# Mutating a minibinder against a bacterial HEPN domain-containing protein

The target is a HEPN domain-containing protein from bacteria.

Target sequence: MLAKDKDWARGYAKQALSDLDAREILVRGNAEKCHRLHFHQMAAEKMCKAYLTVANGHENVKKIHAYVARNLPIIARQFYSVKNDNNEISRWEISEIKRLSREIEILAPACDHGDLRKDNSEYPWQDGNGKIQTPCEYKFSNINDGSRAITRLIRLIREASEYYSR

Starting binder sequence: VEELRQELDAAIARADEVIAEAAVASPGEKHRVLNLLYEAVNQLKTPLFKSANALEEAEPEDVDALEELIRRANEKIDQVIDSIDALG

The two are predicted to dock like this:
Amino acid sequence: MLAKDKDWARGYAKQALSDLDAREILVRGNAEKCHRLHFHQMAAEKMCKAYLTVANGHENVKKIHAYVARNLPIIARQFYSVKNDNNEISRWEISEIKRLSREIEILAPACDHGDLRKDNSEYPWQDGNGKIQTPCEYKFSNINDGSRAITRLIRLIREASEYYSR
Amino acid sequence: VEELRQELDAAIARADEVIAEAAVASPGEKHRVLNLLYEAVNQLKTPLFKSANALEEAEPEDVDALEELIRRANEKIDQVIDSIDALG
Repeated sequence: MLAKDKDWARGYAKQALSDLDAREILVRGNAEKCHRLHFHQMAAEKMCKAYLTVANGHENVKKIHAYVARNLPIIARQFYSVKNDNNEISRWEISEIKRLSREIEILAPACDHGDLRKDNSEYPWQDGNGKIQTPCEYKFSNINDGSRAITRLIRLIREASEYYSR
Repeated sequence: VEELRQELDAAIARADEVIAEAAVASPGEKHRVLNLLYEAVNQLKTPLFKSANALEEAEPEDVDALEELIRRANEKIDQVIDSIDALG
């Protein structure tokens, strides 16, 4: 690992923490769900980028946008396995984190998710029936942002980002 | 391209060794083998990301080969993740 990779990872992690703080402000302000989810997605992506920068080198990962779905569940297992004596993640929780990581990744419109999933948090899209959907009016029922799994995922992103920010 | 193929082949060979070890791992070996599986995923990601980066600027004659390396890497990563899930 190059010395500069640690600096890049720290930068991504600090920005992820800043994005989570912005999300908290939006939650307290009762902002529309698309905005809260957008900052959740940005924080998750940057935390994953910090992880990948350490693991694979910044030059290899700087252009990568769509690896939240694969990496968050791995990071969750690794982070909680180190704390296995004190805080073990259940099989149901890891399964739900896998599902939510995929849903969070879809929120980024720059990611290619195929023709069927364009329900992103930023830009209007045309659904399978031809209707134009607009994020600020969309329910995002696939993500219950008050669930225990989401709360645990937010905590994971924060704790891992704190680790890489140092 | 040939350098990337060799790097990927080595990472795949290592991943296959760890997958086989995971299939017969005792409960006392679980933590150690999980760490080996995580390392195998990271070793596969390096040639995966290098191949994806090379594809962005690839000459037409290299596109099919690079896309195949990406496909092979993703397929093996999924197999290692399956082993992680089965063990965990």

Every structure and every effect on binding described here is a computer prediction, not a measurement.

1. Problem: What does K50D+N74D do to the starting binder, the first incumbent? Solution: Predicted affinity falls sharply, and the mutant is dropped. In the incumbent, binder N74 hydrogen-bonds to target R70, and binder K50 grazes target N60. Aspartate might seem a good partner for arginine, but the mutant cannot be placed reliably on the target, so there are no new contacts to explain the loss.

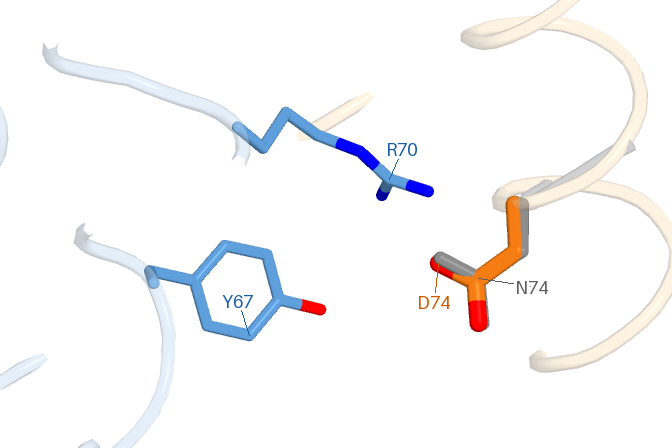
N74D overlaid on the incumbent's pose, with the old side chain in gray, the new one in orange, and target Y67 and R70 in blue. In every panel, a dashed line is a polar contact in that particular model; the description keeps to bonds found in a majority of the models.

2. Problem: How does F49Q+G88Y compare with the incumbent? Solution: It is expected to reduce affinity greatly and is discarded. F49, on the binder's second helix, nestles against target L52, N56, N60, V61, I64 and Y67, while the binder's terminal G88 only brushes target R77. No dependable binding mode emerges. Polar glutamine probably suits this partly hydrophobic patch poorly, though the two mutations are not separated.

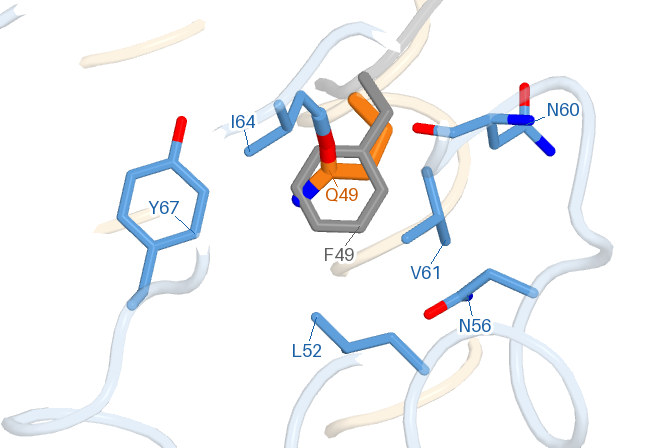
F49Q with target L52, N56, N60, V61, I64 and Y67.

3. Problem: What follows from H31S+Y38T, both in helix 2? Solution: The incumbent stays, as predicted affinity drops steeply. Binder H31 has no lasting contact to lose, but binder Y38 lies against target I74 and Q78. Threonine may be too short to cover that surface, although the mutant's placement is too uncertain to confirm it.

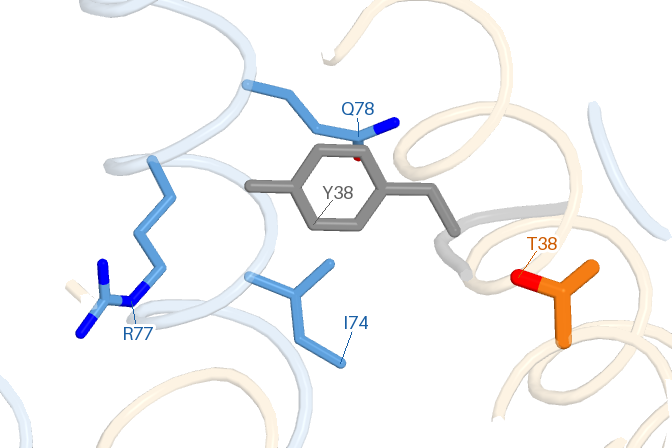
Y38T overlaid on the incumbent's pose, with target I74, R77 and Q78.

4. Problem: What is the effect of L48I+I81F? Solution: Predicted affinity is about the same, and neither mutation is kept. Binder position 48 loses a faint contact with target R70. In helix 3, F81 rests on target I74 and R77, where I81 meets R70 and I74. Binder Y38 gains target V82, and binder N42 gains target Y51 and A55. However, binder K45 leaves target L52, and binder I77 and D78 leave target R70. Gains and losses plausibly cancel.

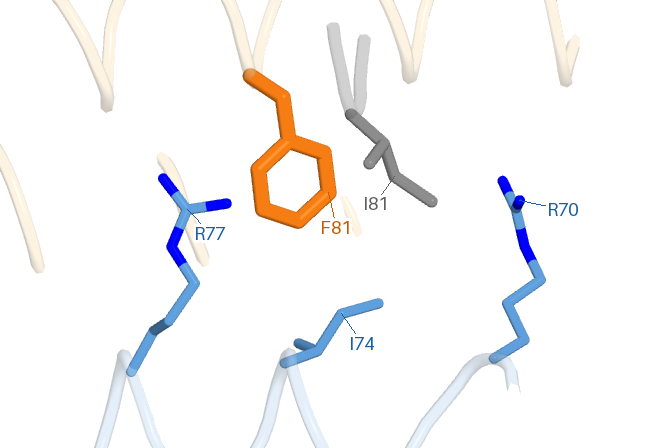
I81F with target R70, I74 and R77.

5. Problem: How does Y38L+E56K fare? Solution: Predicted affinity rises, and this mutant becomes the incumbent. Binder L38 keeps target Q78 but gives up I74. Binder position 56 trades a salt bridge with target K63 for a hydrogen bond to that residue's backbone. Elsewhere, binder N42 gains a hydrogen bond to target Y51, while binder I81 loses its packing against target R70 and I74. The new hydrogen bonds may outweigh the losses, but neither mutation can be credited alone.

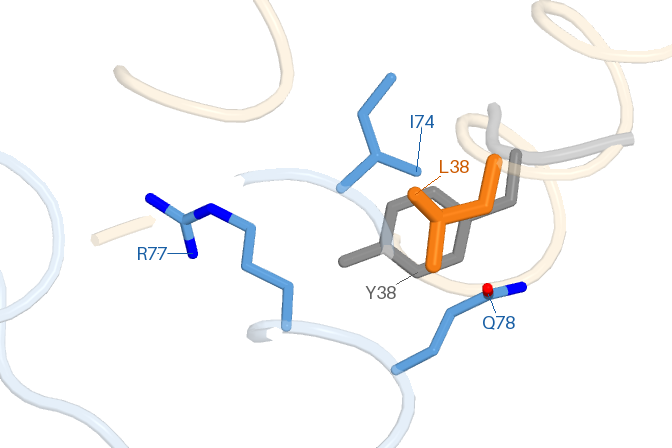
Y38L with target I74, R77 and Q78.

6. Problem: What happens with N74L+I81F in helix 3? Solution: A large fall in predicted affinity rules the pair out, and no trustworthy complex is obtained. In the incumbent, binder N74 hydrogen-bonds to target R70, which binder I81 only skims. Leucine's side chain cannot make that bond. Since I81F is tolerated in mutant 4, N74L is the likelier cause, though the background differs.

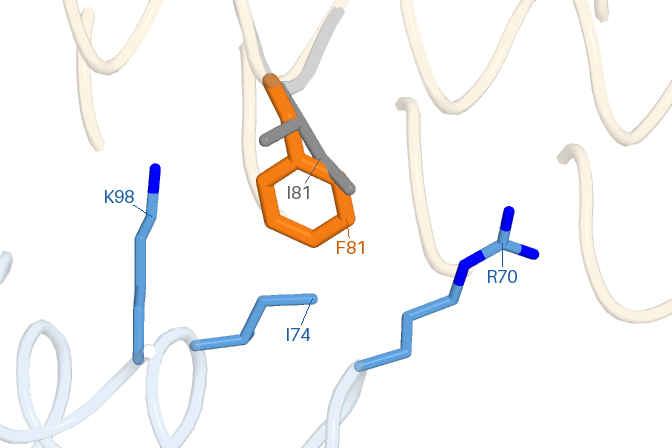
I81F overlaid on the incumbent's pose, with target R70, I74 and K98.

7. Problem: Where does N42R+I84L leave the binder? Solution: It is expected to reduce affinity and is not adopted. Binder L84 leans on target R77 just as I84 does. Binder R42 keeps the backbone hydrogen bond to target N56, and both touches target A55 and bonds to its backbone, but lacks asparagine's bond to target Y51. This exchange does not clearly explain the decline.

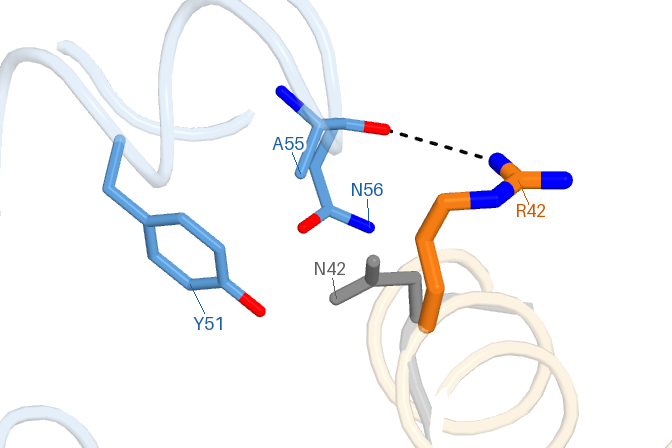
N42R with target Y51, A55 and N56.

8. Problem: What comes of lengthening two acidic side chains in helix 3 with D78E+D85E? Solution: Predicted affinity falls, so both aspartates stay. Binder E78 preserves the salt bridge to target R70. Binder D85 bridges both target R77 and K98, whereas E85 holds only K98. The shorter acid may fit better between the two bases, and renewed packing of binder I81 on target I74 apparently does not compensate.

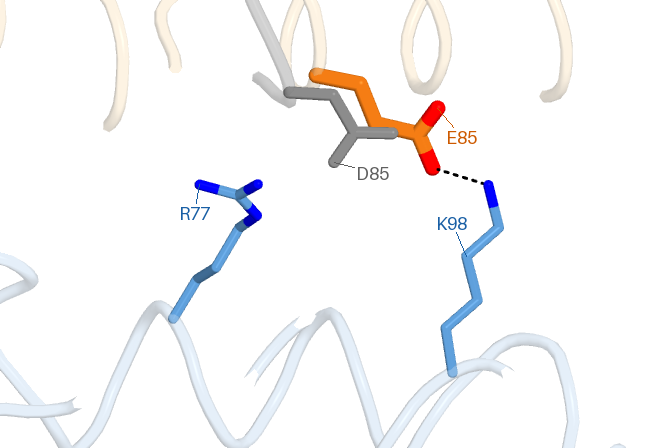
D85E with target R77 and K98.

9. Problem: What does K45Q+A52E do in helix 2? Solution: The pair is expected to enhance affinity greatly and is carried forward. Binder Q45 hydrogen-bonds to target N71, as K45 does, and binder E52 only brushes target I64, as A52 does, so the contacts leave the gain unexplained. One possibility is electrostatic: removing a positive charge and adding a negative one may suit a surface bearing target K63 and R70.

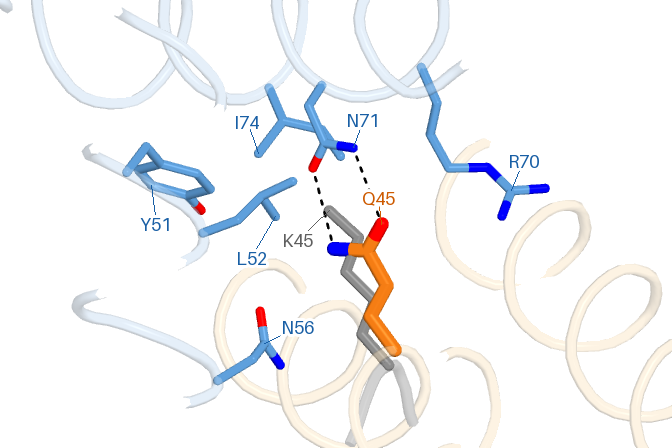
K45Q with target Y51, L52, N56, R70, N71 and I74.

10. Problem: How does E52M+N74L compare with the new incumbent? Solution: Its predicted affinity is far lower, and it is set aside. Binder M52 now packs against target I64, while binder L74 settles on target Y67 in place of the hydrogen bond to R70. Binder I77 and D78 also lose target R70, and binder N42 loses target A55. Together with mutant 6, this suggests that added hydrophobic contact is a poor substitute for the network around that arginine.

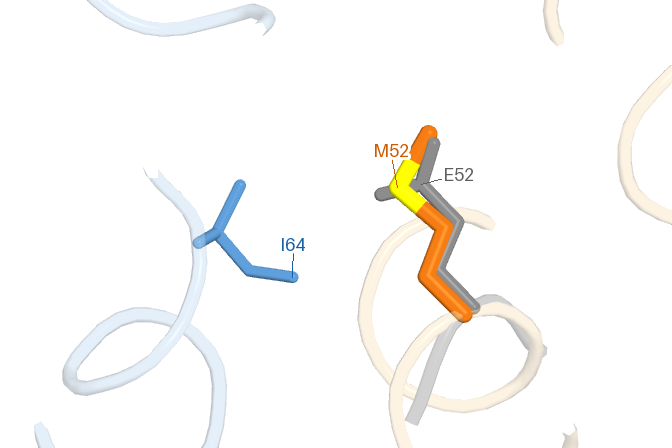
E52M with target I64.

11. Problem: What is the result of F49V+D78Y? Solution: Predicted affinity falls steeply, leaving the incumbent in place. Binder V49 keeps most of phenylalanine's partners but misses target L52. Binder Y78 gives up the salt bridge and hardly meets target R70. Binder L48 and E52 pick up target R70, and binder E57 pairs with target K63, yet binder N42 and N53 each lose a hydrogen bond and I77 loses its packing. Both the smaller side chain and the missing charge may contribute.

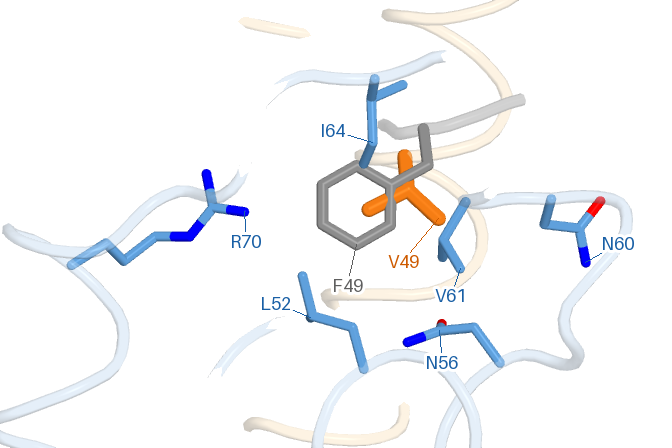
F49V with target L52, N56, N60, V61, I64 and R70.

12. Problem: How does the binder respond to Q45V+F49W? Solution: These mutations are expected to reduce affinity severely and are rejected. Valine cannot reproduce the hydrogen bond from binder Q45 to target N71, and tryptophan may be too bulky for the site that binder F49 fills. Both ideas are inferences, as the mutant finds no convincing position on the target.

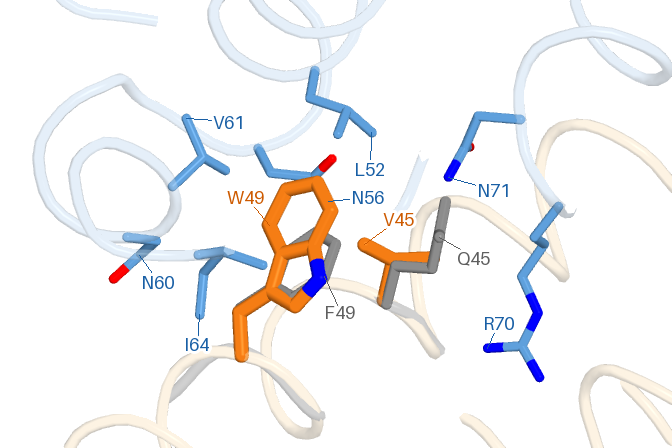
Q45V+F49W overlaid on the incumbent's pose, with target L52, N56, N60, V61, I64, R70 and N71.

13. Problem: What about N42P+I77L? Solution: Predicted affinity holds roughly level, and the incumbent is retained. Binder P42 loses the bond to target Y51 and the contact with A55, but keeps the backbone hydrogen bond to target N56. Binder L77 lies against target R70 as I77 does, and binder I81 joins it. Proline usually strains a helix, so its tolerance here suggests that the asparagine side chain is dispensable, unless the added packing masks a cost.

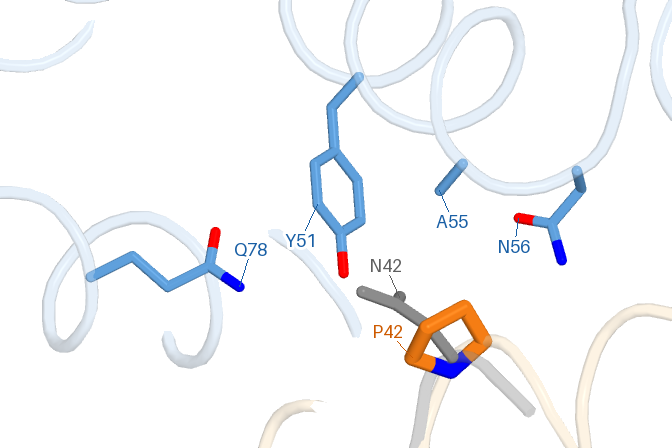
N42P with target Y51, A55, N56 and Q78.

14. Problem: What does F49L+K56R bring? Solution: It brings a large drop in predicted affinity and is not kept. Binder L49 reaches only target N56 and I64, abandoning L52, N60 and V61. Binder R56 presses against target K63, placing like charges together where lysine bonds to the backbone. Binder L48 and E52 gain target Y67, and a backbone bond to target N56 passes from binder N42 to T46. An underfilled patch and charge repulsion are both plausible causes.

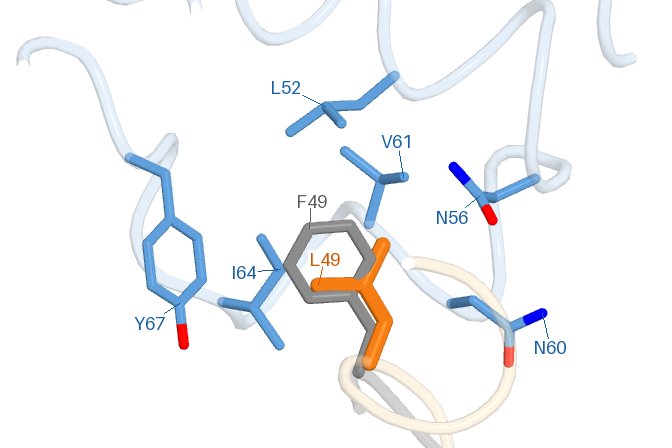
F49L with target L52, N56, N60, V61, I64 and Y67.

15. Problem: How does N53E+I77Y perform? Solution: Affinity is predicted to fall sharply, so the incumbent stands. Binder E53 loses asparagine's hydrogen bond to the backbone of target N60 and merely grazes target K63. Binder Y77 adds a bond to the backbone of target R70 and contact with I74, but binder F49 loses target N56 and N60, and binder K50 loses N60 too. Glutamate cannot donate a hydrogen bond as asparagine can, which may loosen this stretch of helix 2. The larger tyrosine could also displace it.

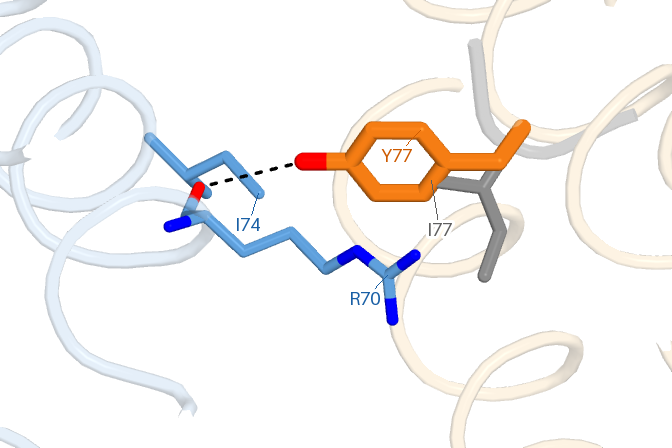
I77Y with target R70 and I74.

16. Problem: What is the effect of L38Y+E39Q? Solution: The pair is expected to enhance affinity, and it is adopted. Binder Y38 spreads over target I74, R77 and Q78, where leucine meets only Q78. Binder position 39 makes no persistent contact before or after. Binder H31 gains a hydrogen bond to target N86, and binder L34 and I81 gain packing on target E88 and R70, respectively. The broader ring is a plausible cause, which would suggest that mutant 5 gains despite Y38L, but E39Q is never tested separately.

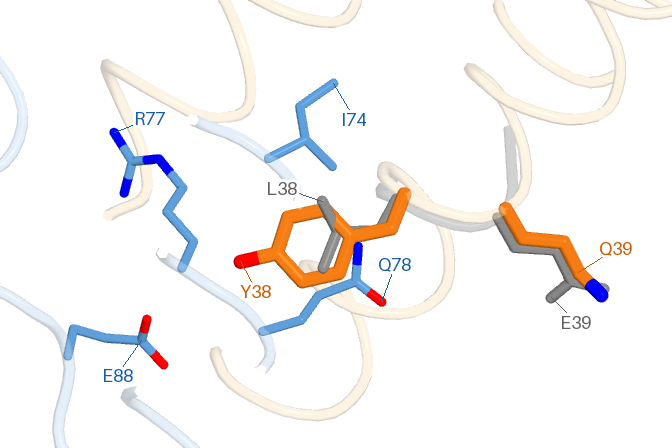
L38Y+E39Q with target I74, R77, Q78 and E88.

Mutant 16 is the best design overall, with a confidently modelled interface and predicted affinity far above the starting binder's. It carries E39Q+K45Q+A52E+E56K, with position 38 back at tyrosine.

Final binder sequence: VEELRQELDAAIARADEVIAEAAVASPGEKHRVLNLLYQAVNQLQTPLFKSENALKEAEPEDVDALEELIRRANEKIDQVIDSIDALG

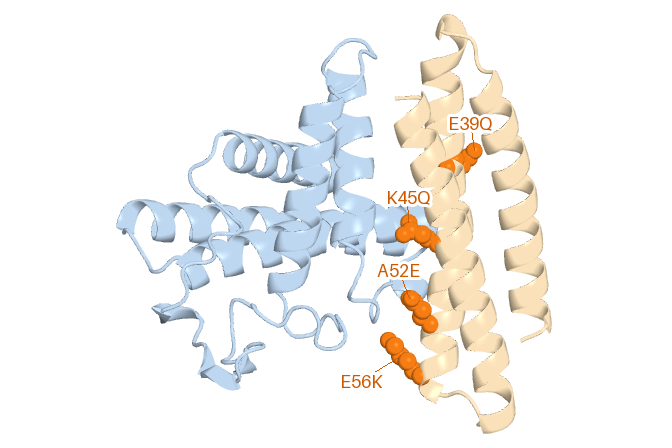
The whole final complex, with the target in pale blue, the binder in pale orange, and the side chains that differ from the start as orange spheres.

The predictions favor a binder that meets this target with helices 2 and 3. On helix 2, they prefer phenylalanine at 49 to cover target L52, N56, N60, V61 and I64. Every mutant with glutamine, valine, leucine or tryptophan there has much lower predicted affinity, though each carries a second mutation. Binder position 38 appears to need a sizeable packing group, with tyrosine reaching more of the target than leucine, and threonine disfavored. Around these sit polar side chains: binder Q45 for target N71, binder T46 for target N56, and binder N53 and K56 for the backbones of target N60 and K63. Binder Q45 and E52 are favored as a pair.

On helix 3, the predictions favor surrounding target R70 with an amide at binder position 74, an aliphatic side chain at 77 and aspartate at 78, while aspartate at 85 pairs with target R77 and K98. Binder positions 42 and 81 tolerate some change, depending on the accompanying mutation. The predictions argue against replacing binder F49, trading the polar partners of target R70 for leucine or tyrosine, lengthening both aspartates, or giving up the hydrogen bonds to the target's backbone, even when new contacts appear elsewhere.